Minibinder design against a bacterial DUF4440 domain-containing protein

The site on this DUF4440 domain-containing protein mixes phenylalanines and aliphatic side chains with arginines, glutamates and loops rich in glycine and serine. A binder has to cover the nonpolar surface while leaving the polar groups in contact with water or a suitable partner.

Target sequence: MPISRRTILAAGASSVVTAAASASVQDDPAIEKAIAELVQRSQEANAALLRSDVDRYRELITLAEDFTLMSPFGGRPSRGTEITDETWDAMRRFFRNGTLRQEVVQAYGSAEMVVLAVIEHGHGEVGSLPGQDWPLRVTLVYRRKGADWHLAHRHADPLARGISLKEAALLANGPR

Starting binder, 68 residues: MSKGLTKKQYKKFVRLAREEGLSKKEAKELIAKLQKYVSKHYGDEVIYSMFLFLFPVFPVEALIDLAE

A model of the two together, with the target as the first chain:
Amino acid sequence: MPISRRTILAAGASSVVTAAASASVQDDPAIEKAIAELVQRSQEANAALLRSDVDRYRELITLAEDFTLMSPFGGRPSRGTEITDETWDAMRRFFRNGTLRQEVVQAYGSAEMVVLAVIEHGHGEVGSLPGQDWPLRVTLVYRRKGADWHLAHRHADPLARGISLKEAALLANGPR
Amino acid sequence: MSKGLTKKQYKKFVRLAREEGLSKKEAKELIAKLQKYVSKHYGDEVIYSMFLFLFPVFPVEALIDLAE
């Protein structure tokens, strides 16, 4: 019996275990159910916000303690700790008479996190602007908290229709 | 009923605008123009609450444009 067979088998067995364990979580029916619920929840909540129904938004969406927003206007990310009852009341006045259809591009899920990549086909009055279309590219990150899901991050941009390379260069460098 | 920002609130938002990179003069000008914008479109009674919403959501560059 060759002594070298034992050494070769031990050396060959150590390198490949981690990737197989990671792949099995993505097909979990509980995760698929959570994704479906969050897709429906985000559609209803964000539509509610655009029509000034802040109370409905707050019923459906709990912001995580470390929530961050990258708004479609760019600049510094804002934090959930800056949002108060007065802030919610102001949002009720800032967004009016709107509608939203959410188009899901892709959803990703694990036991602890769900990420939705969506296009928001919004229409409404924002600020002092007249009613108009607001197509946004949006990423939503939900983190599990006990039996519920809290919104940890929203990133949005107004580039759903795309822009030229020169336009992107101008945006990336800011106003002169 | 308060008409606009108290002295304490005004100083708060001037400080926040300066922390975003504006000079003292630029920050004061922004706060004044934003108060006029909010007063015109929403009313004096909501100036403070609207500022609490606008400042964390919009960068100062966007607030300047909004207040134009």

All structures and effects described here are computed, not measured by experiment.

At the start, binder helix 3 and the loop after it lie against target F73, F94 and their neighbors. Binder helix 2 reaches target R93, G127 and S128, and helix 1 reaches R76. Each variant is made from and compared with the best design so far, called the reference. All mutations are in the binder.

1. For the S49H variant, we'd expect binding on par with the reference's. In helix 3, S49 rests against target E86, and histidine keeps that contact while adding a hydrogen bond to target D89. The new bond may only repay the cost of displacing water. The starting design remains the reference.

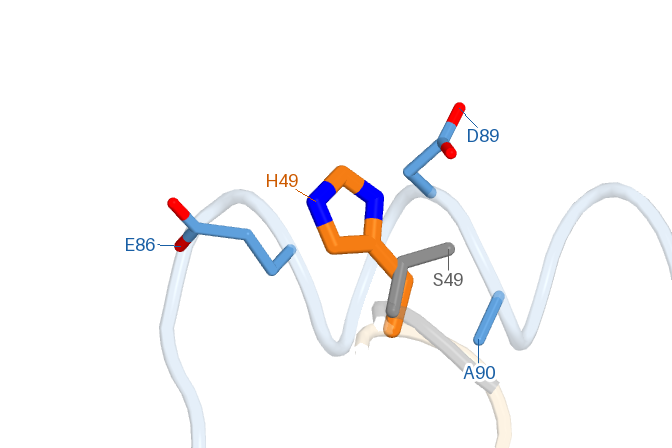
S49H beside target E86, D89 and A90, with the old side chain gray, the new one orange and target residues blue. These views use one predicted model apiece and draw its polar contacts as dashes; a bond that most other predictions lack is treated as absent in the text.

2. L52A/F53P/P56D in the binder is predicted to weaken binding. In the reference's helix 3, L52 only grazes the target, F53 nestles among target T87, A90, M91, F94 and F95, and P56 meets target S78 and E82. The variant cannot be placed reliably. Proline may distort the helix as well as removing a ring, and aspartate may repel E82.

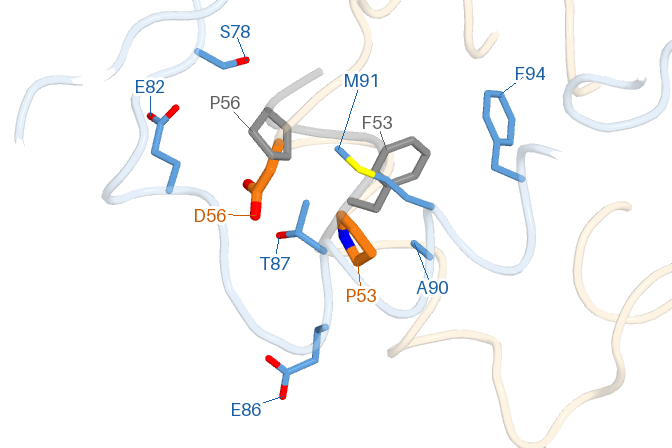
F53P/P56D with target S78, E82, T87, M91 and F94.

3. The binder is changed by P59L, and the predicted result is impaired binding. P59, in the loop after helix 3, lies against target F73, G74 and G75. With leucine, no dependable binding position emerges. Proline's compact, rigid ring probably holds the loop in a shape that suits this glycine-rich surface.

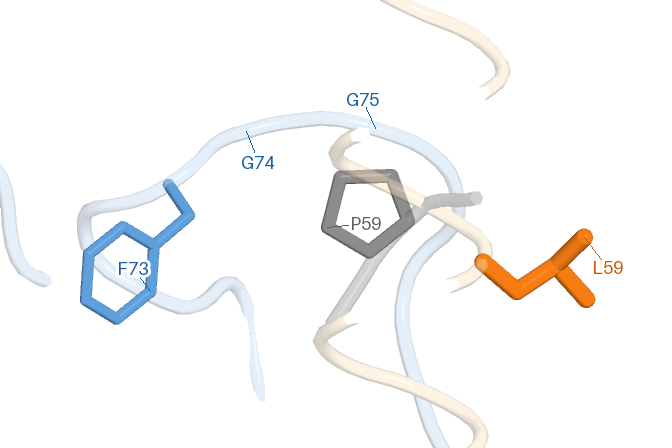
P59L laid onto the earlier design's pose, near target F73, G74 and G75.

4. Taken as a set, H41F/Y48L/L54S appears to disfavor binding in the model. H41 in helix 2 touches target S128, while in helix 3 Y48 brushes target E86 and L54 leans on target F94. The variant's placement is uncertain. Losing nonpolar cover for F94 is a plausible cause, though the mutations are not separated.

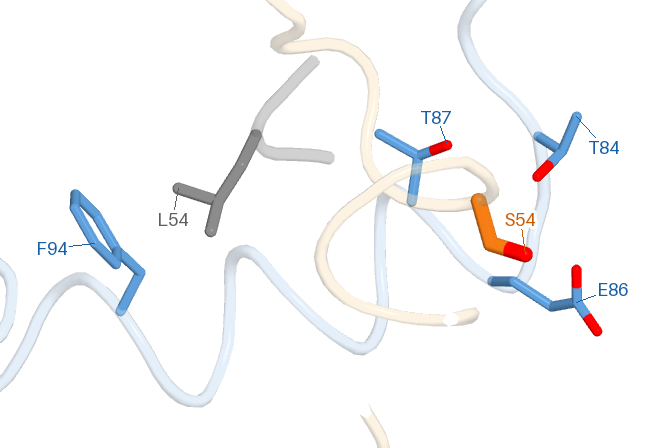
L54S superimposed on the earlier design's pose, with target T84, E86, T87 and F94.

5. It seems from the prediction that E20M/M50R/A62S, placed in the reference, is unfavorable to binding. E20 in helix 1 forms a salt bridge with target R76, M50 in helix 3 covers target A90, and A62 in helix 4 skims target F73. No trustworthy complex results. Methionine cannot keep the salt bridge, and arginine could bring positive charge too near target R93.

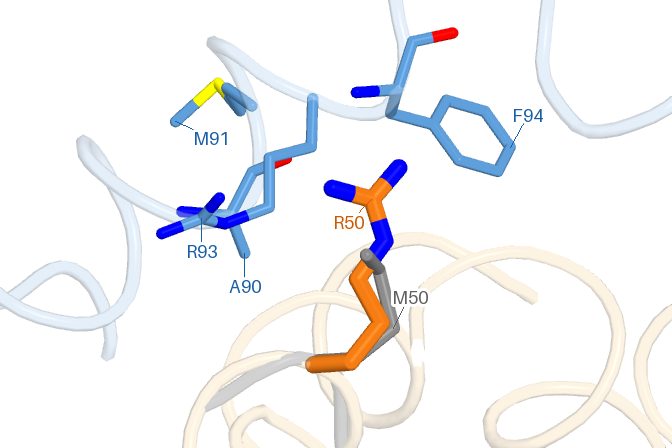
M50R laid onto the earlier design's pose, near target A90, M91, R93 and F94.

6. Comment on L16K/I31V/I64K: seems not to matter for predicted binding. These positions, in helices 1, 2 and 4 respectively, make no lasting contact with the target before or after mutation, which probably explains the indifference. The mutations are not kept.

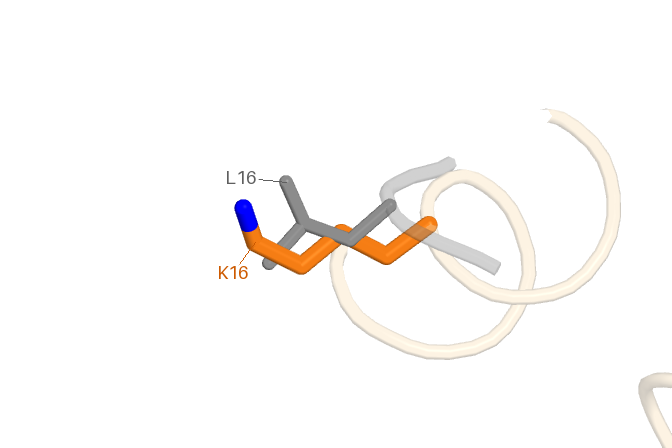
L16K, with no target residue close enough to be drawn.

7. For the M50E/L54Y/F55R variant, we'd expect weaker binding than the reference's. In helix 3, M50 and L54 cover target A90 and F94, and F55 scarcely reaches target R76. The new contacts cannot be read with confidence. Glutamate may suit the nonpolar A90 poorly, tyrosine may crowd F94, and arginine may repel R76.

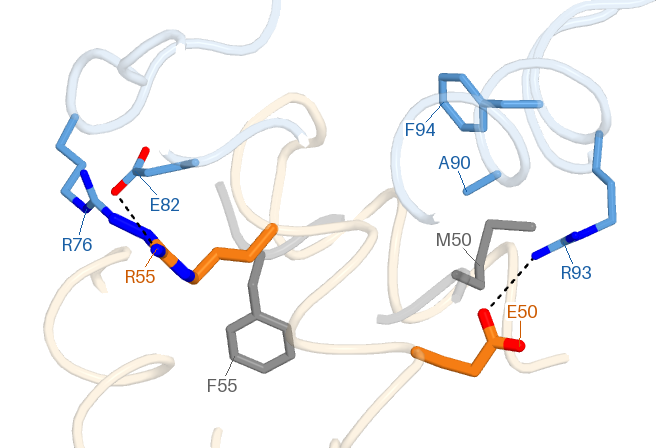
M50E/F55R with target R76, E82, A90, R93 and F94.

8. F53L/P59A in the binder weakens modelled binding. Both side chains shrink: F53 in the patch around target M91, F94 and F95, and P59 against the target loop from F73 to G75. The variant finds no convincing position, which suggests that nonpolar character is not enough and shape matters at one or both sites.

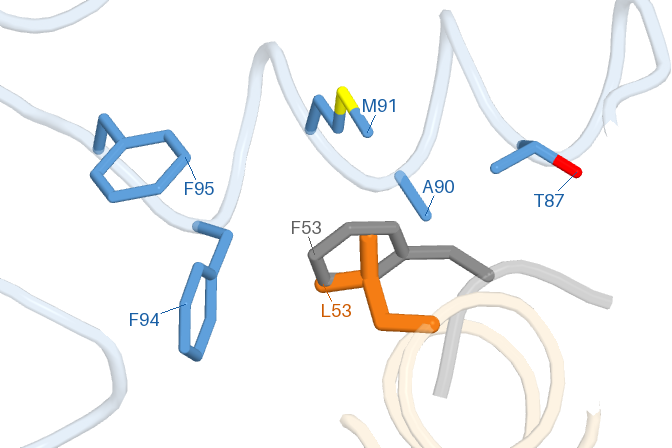
F53L among target T87, A90, M91, F94 and F95.

9. The binder is changed by Y37M/Y48H/M50F, and computed binding suffers. Y37 in helix 2 hydrogen-bonds to target S128, including its backbone, and methionine has no hydroxyl to do the same. Y48 has only a glancing contact with target E86, and M50 sits on target A90. With the variant's placement unresolved, the lost hydroxyl is just one candidate cause.

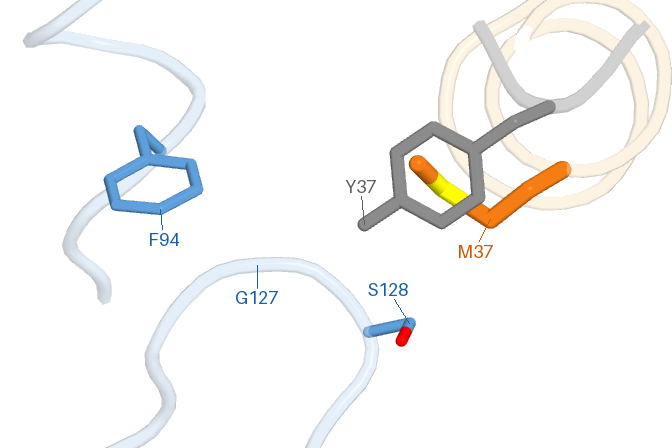
Y37M near target F94, G127 and S128.

10. Taken together, E20W/P56N/F58W appears to disfavor binding in the prediction. In the reference, E20 pairs with target R76, P56 meets target S78 and E82, and loop residue F58 touches target F73 and F94. The variant has no well-defined complex. Both the lost charge pair and an oversized ring at 58 could contribute. The starting design is still the reference.

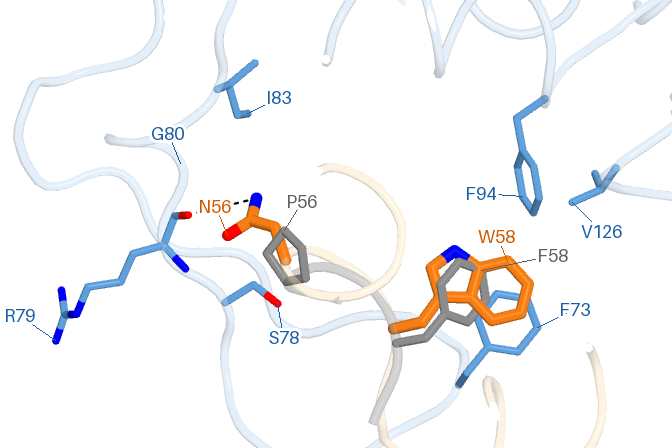
P56N/F58W with target F73, S78, I83 and F94.

11. It seems that P56L/V57L, placed in the reference, is highly favorable to predicted binding. At the end of helix 3, positions 56 and 57 keep their backbone hydrogen bonds to target S78 and S71 respectively. L56 now presses on S78 as well as target E82, and L57 reaches target F73 and F94. The longer side chains probably fill spare space without disturbing the backbone, though neither can take sole credit. This variant becomes the reference.

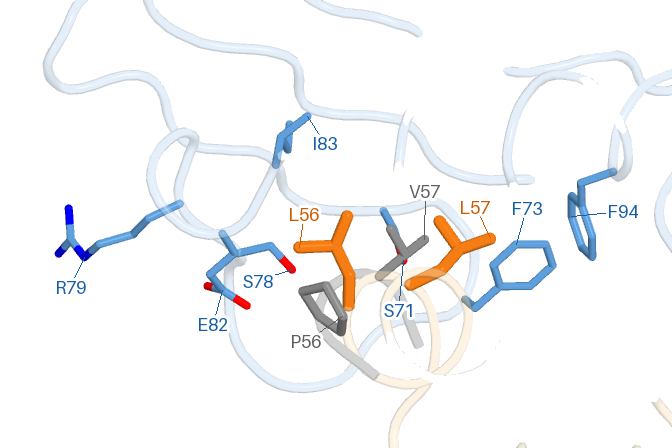
P56L/V57L with target S71, F73, S78, E82 and F94.

12. Comment on Y42F: seems to help predicted binding. In helix 2, Y42 lies against target R93 and G127 and hydrogen-bonds to the G127 backbone. Phenylalanine gives up that bond, keeps both neighbors and also touches target F94, while binder L56 gains contact with target I83. Without its hydroxyl, the ring may settle closer to the aromatic patch. Y42F is carried forward.

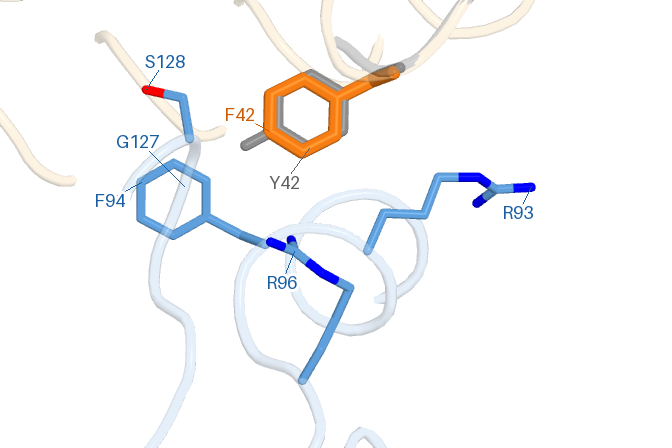
Y42F beside target R93, F94, G127 and S128.

13. For the F42Y/L56V/L57F variant, we'd expect binding to be far weaker than the reference's. Y42 touches only target R93, and V56 loses packing against target S78 and I83. F57 leaves target F73 and F94 for L69, I83, T87 and M91. The backbone hydrogen bonds survive, so the loss probably reflects poorer side-chain fit, which the new contacts of F57 do not offset.

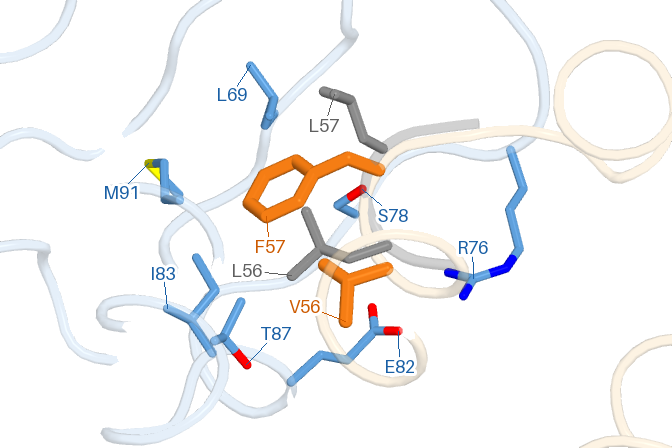
L56V/L57F with target L69, S78, E82, I83, T87 and M91.

14. F42Y/L57V in the binder is predicted to weaken binding. Both positions return to their starting residues: Y42 keeps target R93 but loses F94 and G127, and V57 keeps target F73 and its backbone bond to S71 but also loses F94. This supports the idea that covering F94 is valuable.

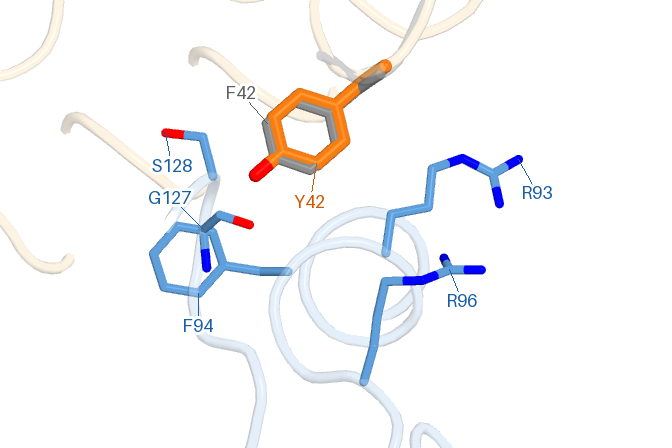
F42Y beside target R93, F94, G127 and S128.

15. The binder is changed by F42N/F53N, and a large predicted impairment follows. Both rings touch target F94 in the reference, and F53 also contacts the surrounding T87, A90, M91 and F95. The variant cannot be positioned with any certainty. Small polar amides are presumably poor substitutes on this largely nonpolar surface.

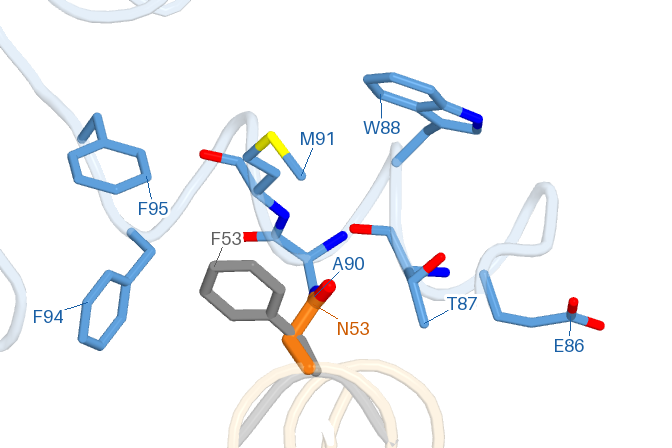
F53N laid onto the earlier design's pose, among target T87, A90, M91, F94 and F95.

16. Taken as a pair, F53T/L56T appears to disfavor modelled binding strongly. T53 hydrogen-bonds to the backbone of target T87 but loses all the packing of the ring. T56 keeps its backbone bond to target S78 and its contact with I83, but no longer presses on S78 or E82. The added polar bond seems a poor exchange for the lost packing.

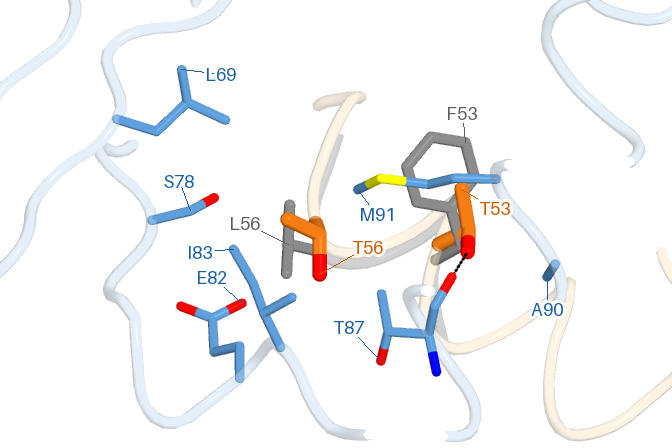
F53T/L56T with target S78, E82, I83, T87, A90 and M91.

17. It seems that E45D/S49A/E61R, placed in the reference, is favorable to computed binding. In the loop before helix 3, E45 has no stable partner, whereas the shorter D45 forms a salt bridge with target R93. A49 touches target E86 as serine does, and position 61 in helix 4 makes no persistent contact either way. The backbone of binder F42 gains a hydrogen bond to R93, while binder L52 loses contact with E86. Securing R93 is the likeliest explanation, though no variant isolates it. All three mutations enter the reference.

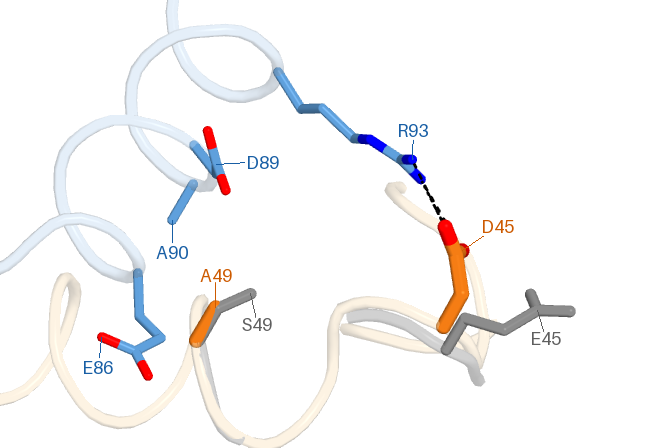
E45D/S49A with target E86, D89, A90 and R93.

18. Comment on D45A/A49L: seems to hurt predicted binding badly. A45 loses the salt bridge to target R93, and the backbone bond from binder F42 to R93 also disappears. L49 spreads across target E86, D89 and A90. Since histidine is tolerated at 49, size alone is an unlikely cause. Releasing R93, or shielding acidic groups with leucine, fits better. The reference is unchanged.

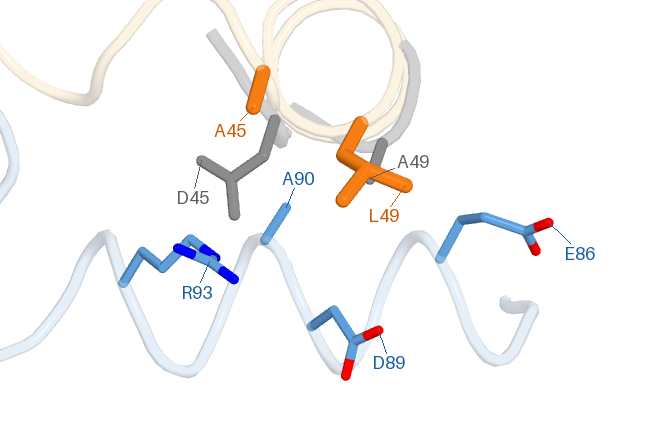
D45A/A49L with target E86, D89, A90 and R93.

The best design overall is variant 17, which carries Y42F/E45D/S49A/P56L/V57L/E61R. Its interface is modelled with confidence, and it is predicted to bind far better than the starting design.

Final binder: MSKGLTKKQYKKFVRLAREEGLSKKEAKELIAKLQKYVSKHFGDDVIYAMFLFLFLLFPVRALIDLAE

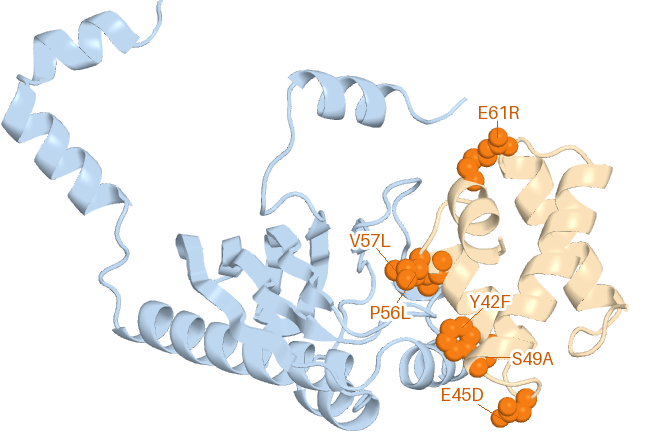
The whole final complex, with the target pale blue, the binder pale orange and side chains that differ from the start as orange spheres.

The predictions favor a closely fitted nonpolar core around target F73 and F94, built from binder F42, F53, L54, L57 and F58, with M50 covering target A90. Phenylalanine is preferred to tyrosine at 42, and proline to leucine at 59. Leucines at 56 and 57 do well together, adding packing while keeping backbone hydrogen bonds to target S78 and S71. At the rim, the favored design pairs binder D45 with target R93, has alanine at 49, and keeps binder Y37 and H41 against target S128.

The predictions argue against smaller or polar residues at binder position 53, polar or charged replacements at 50, 54 and 56, phenylalanine at 57, and loss of the acid at 45. These warnings come from combined mutations, so each is provisional. An extra hydrogen bond or contact is no guarantee of better predicted binding, particularly when it comes at the expense of covering the target's aromatic patch.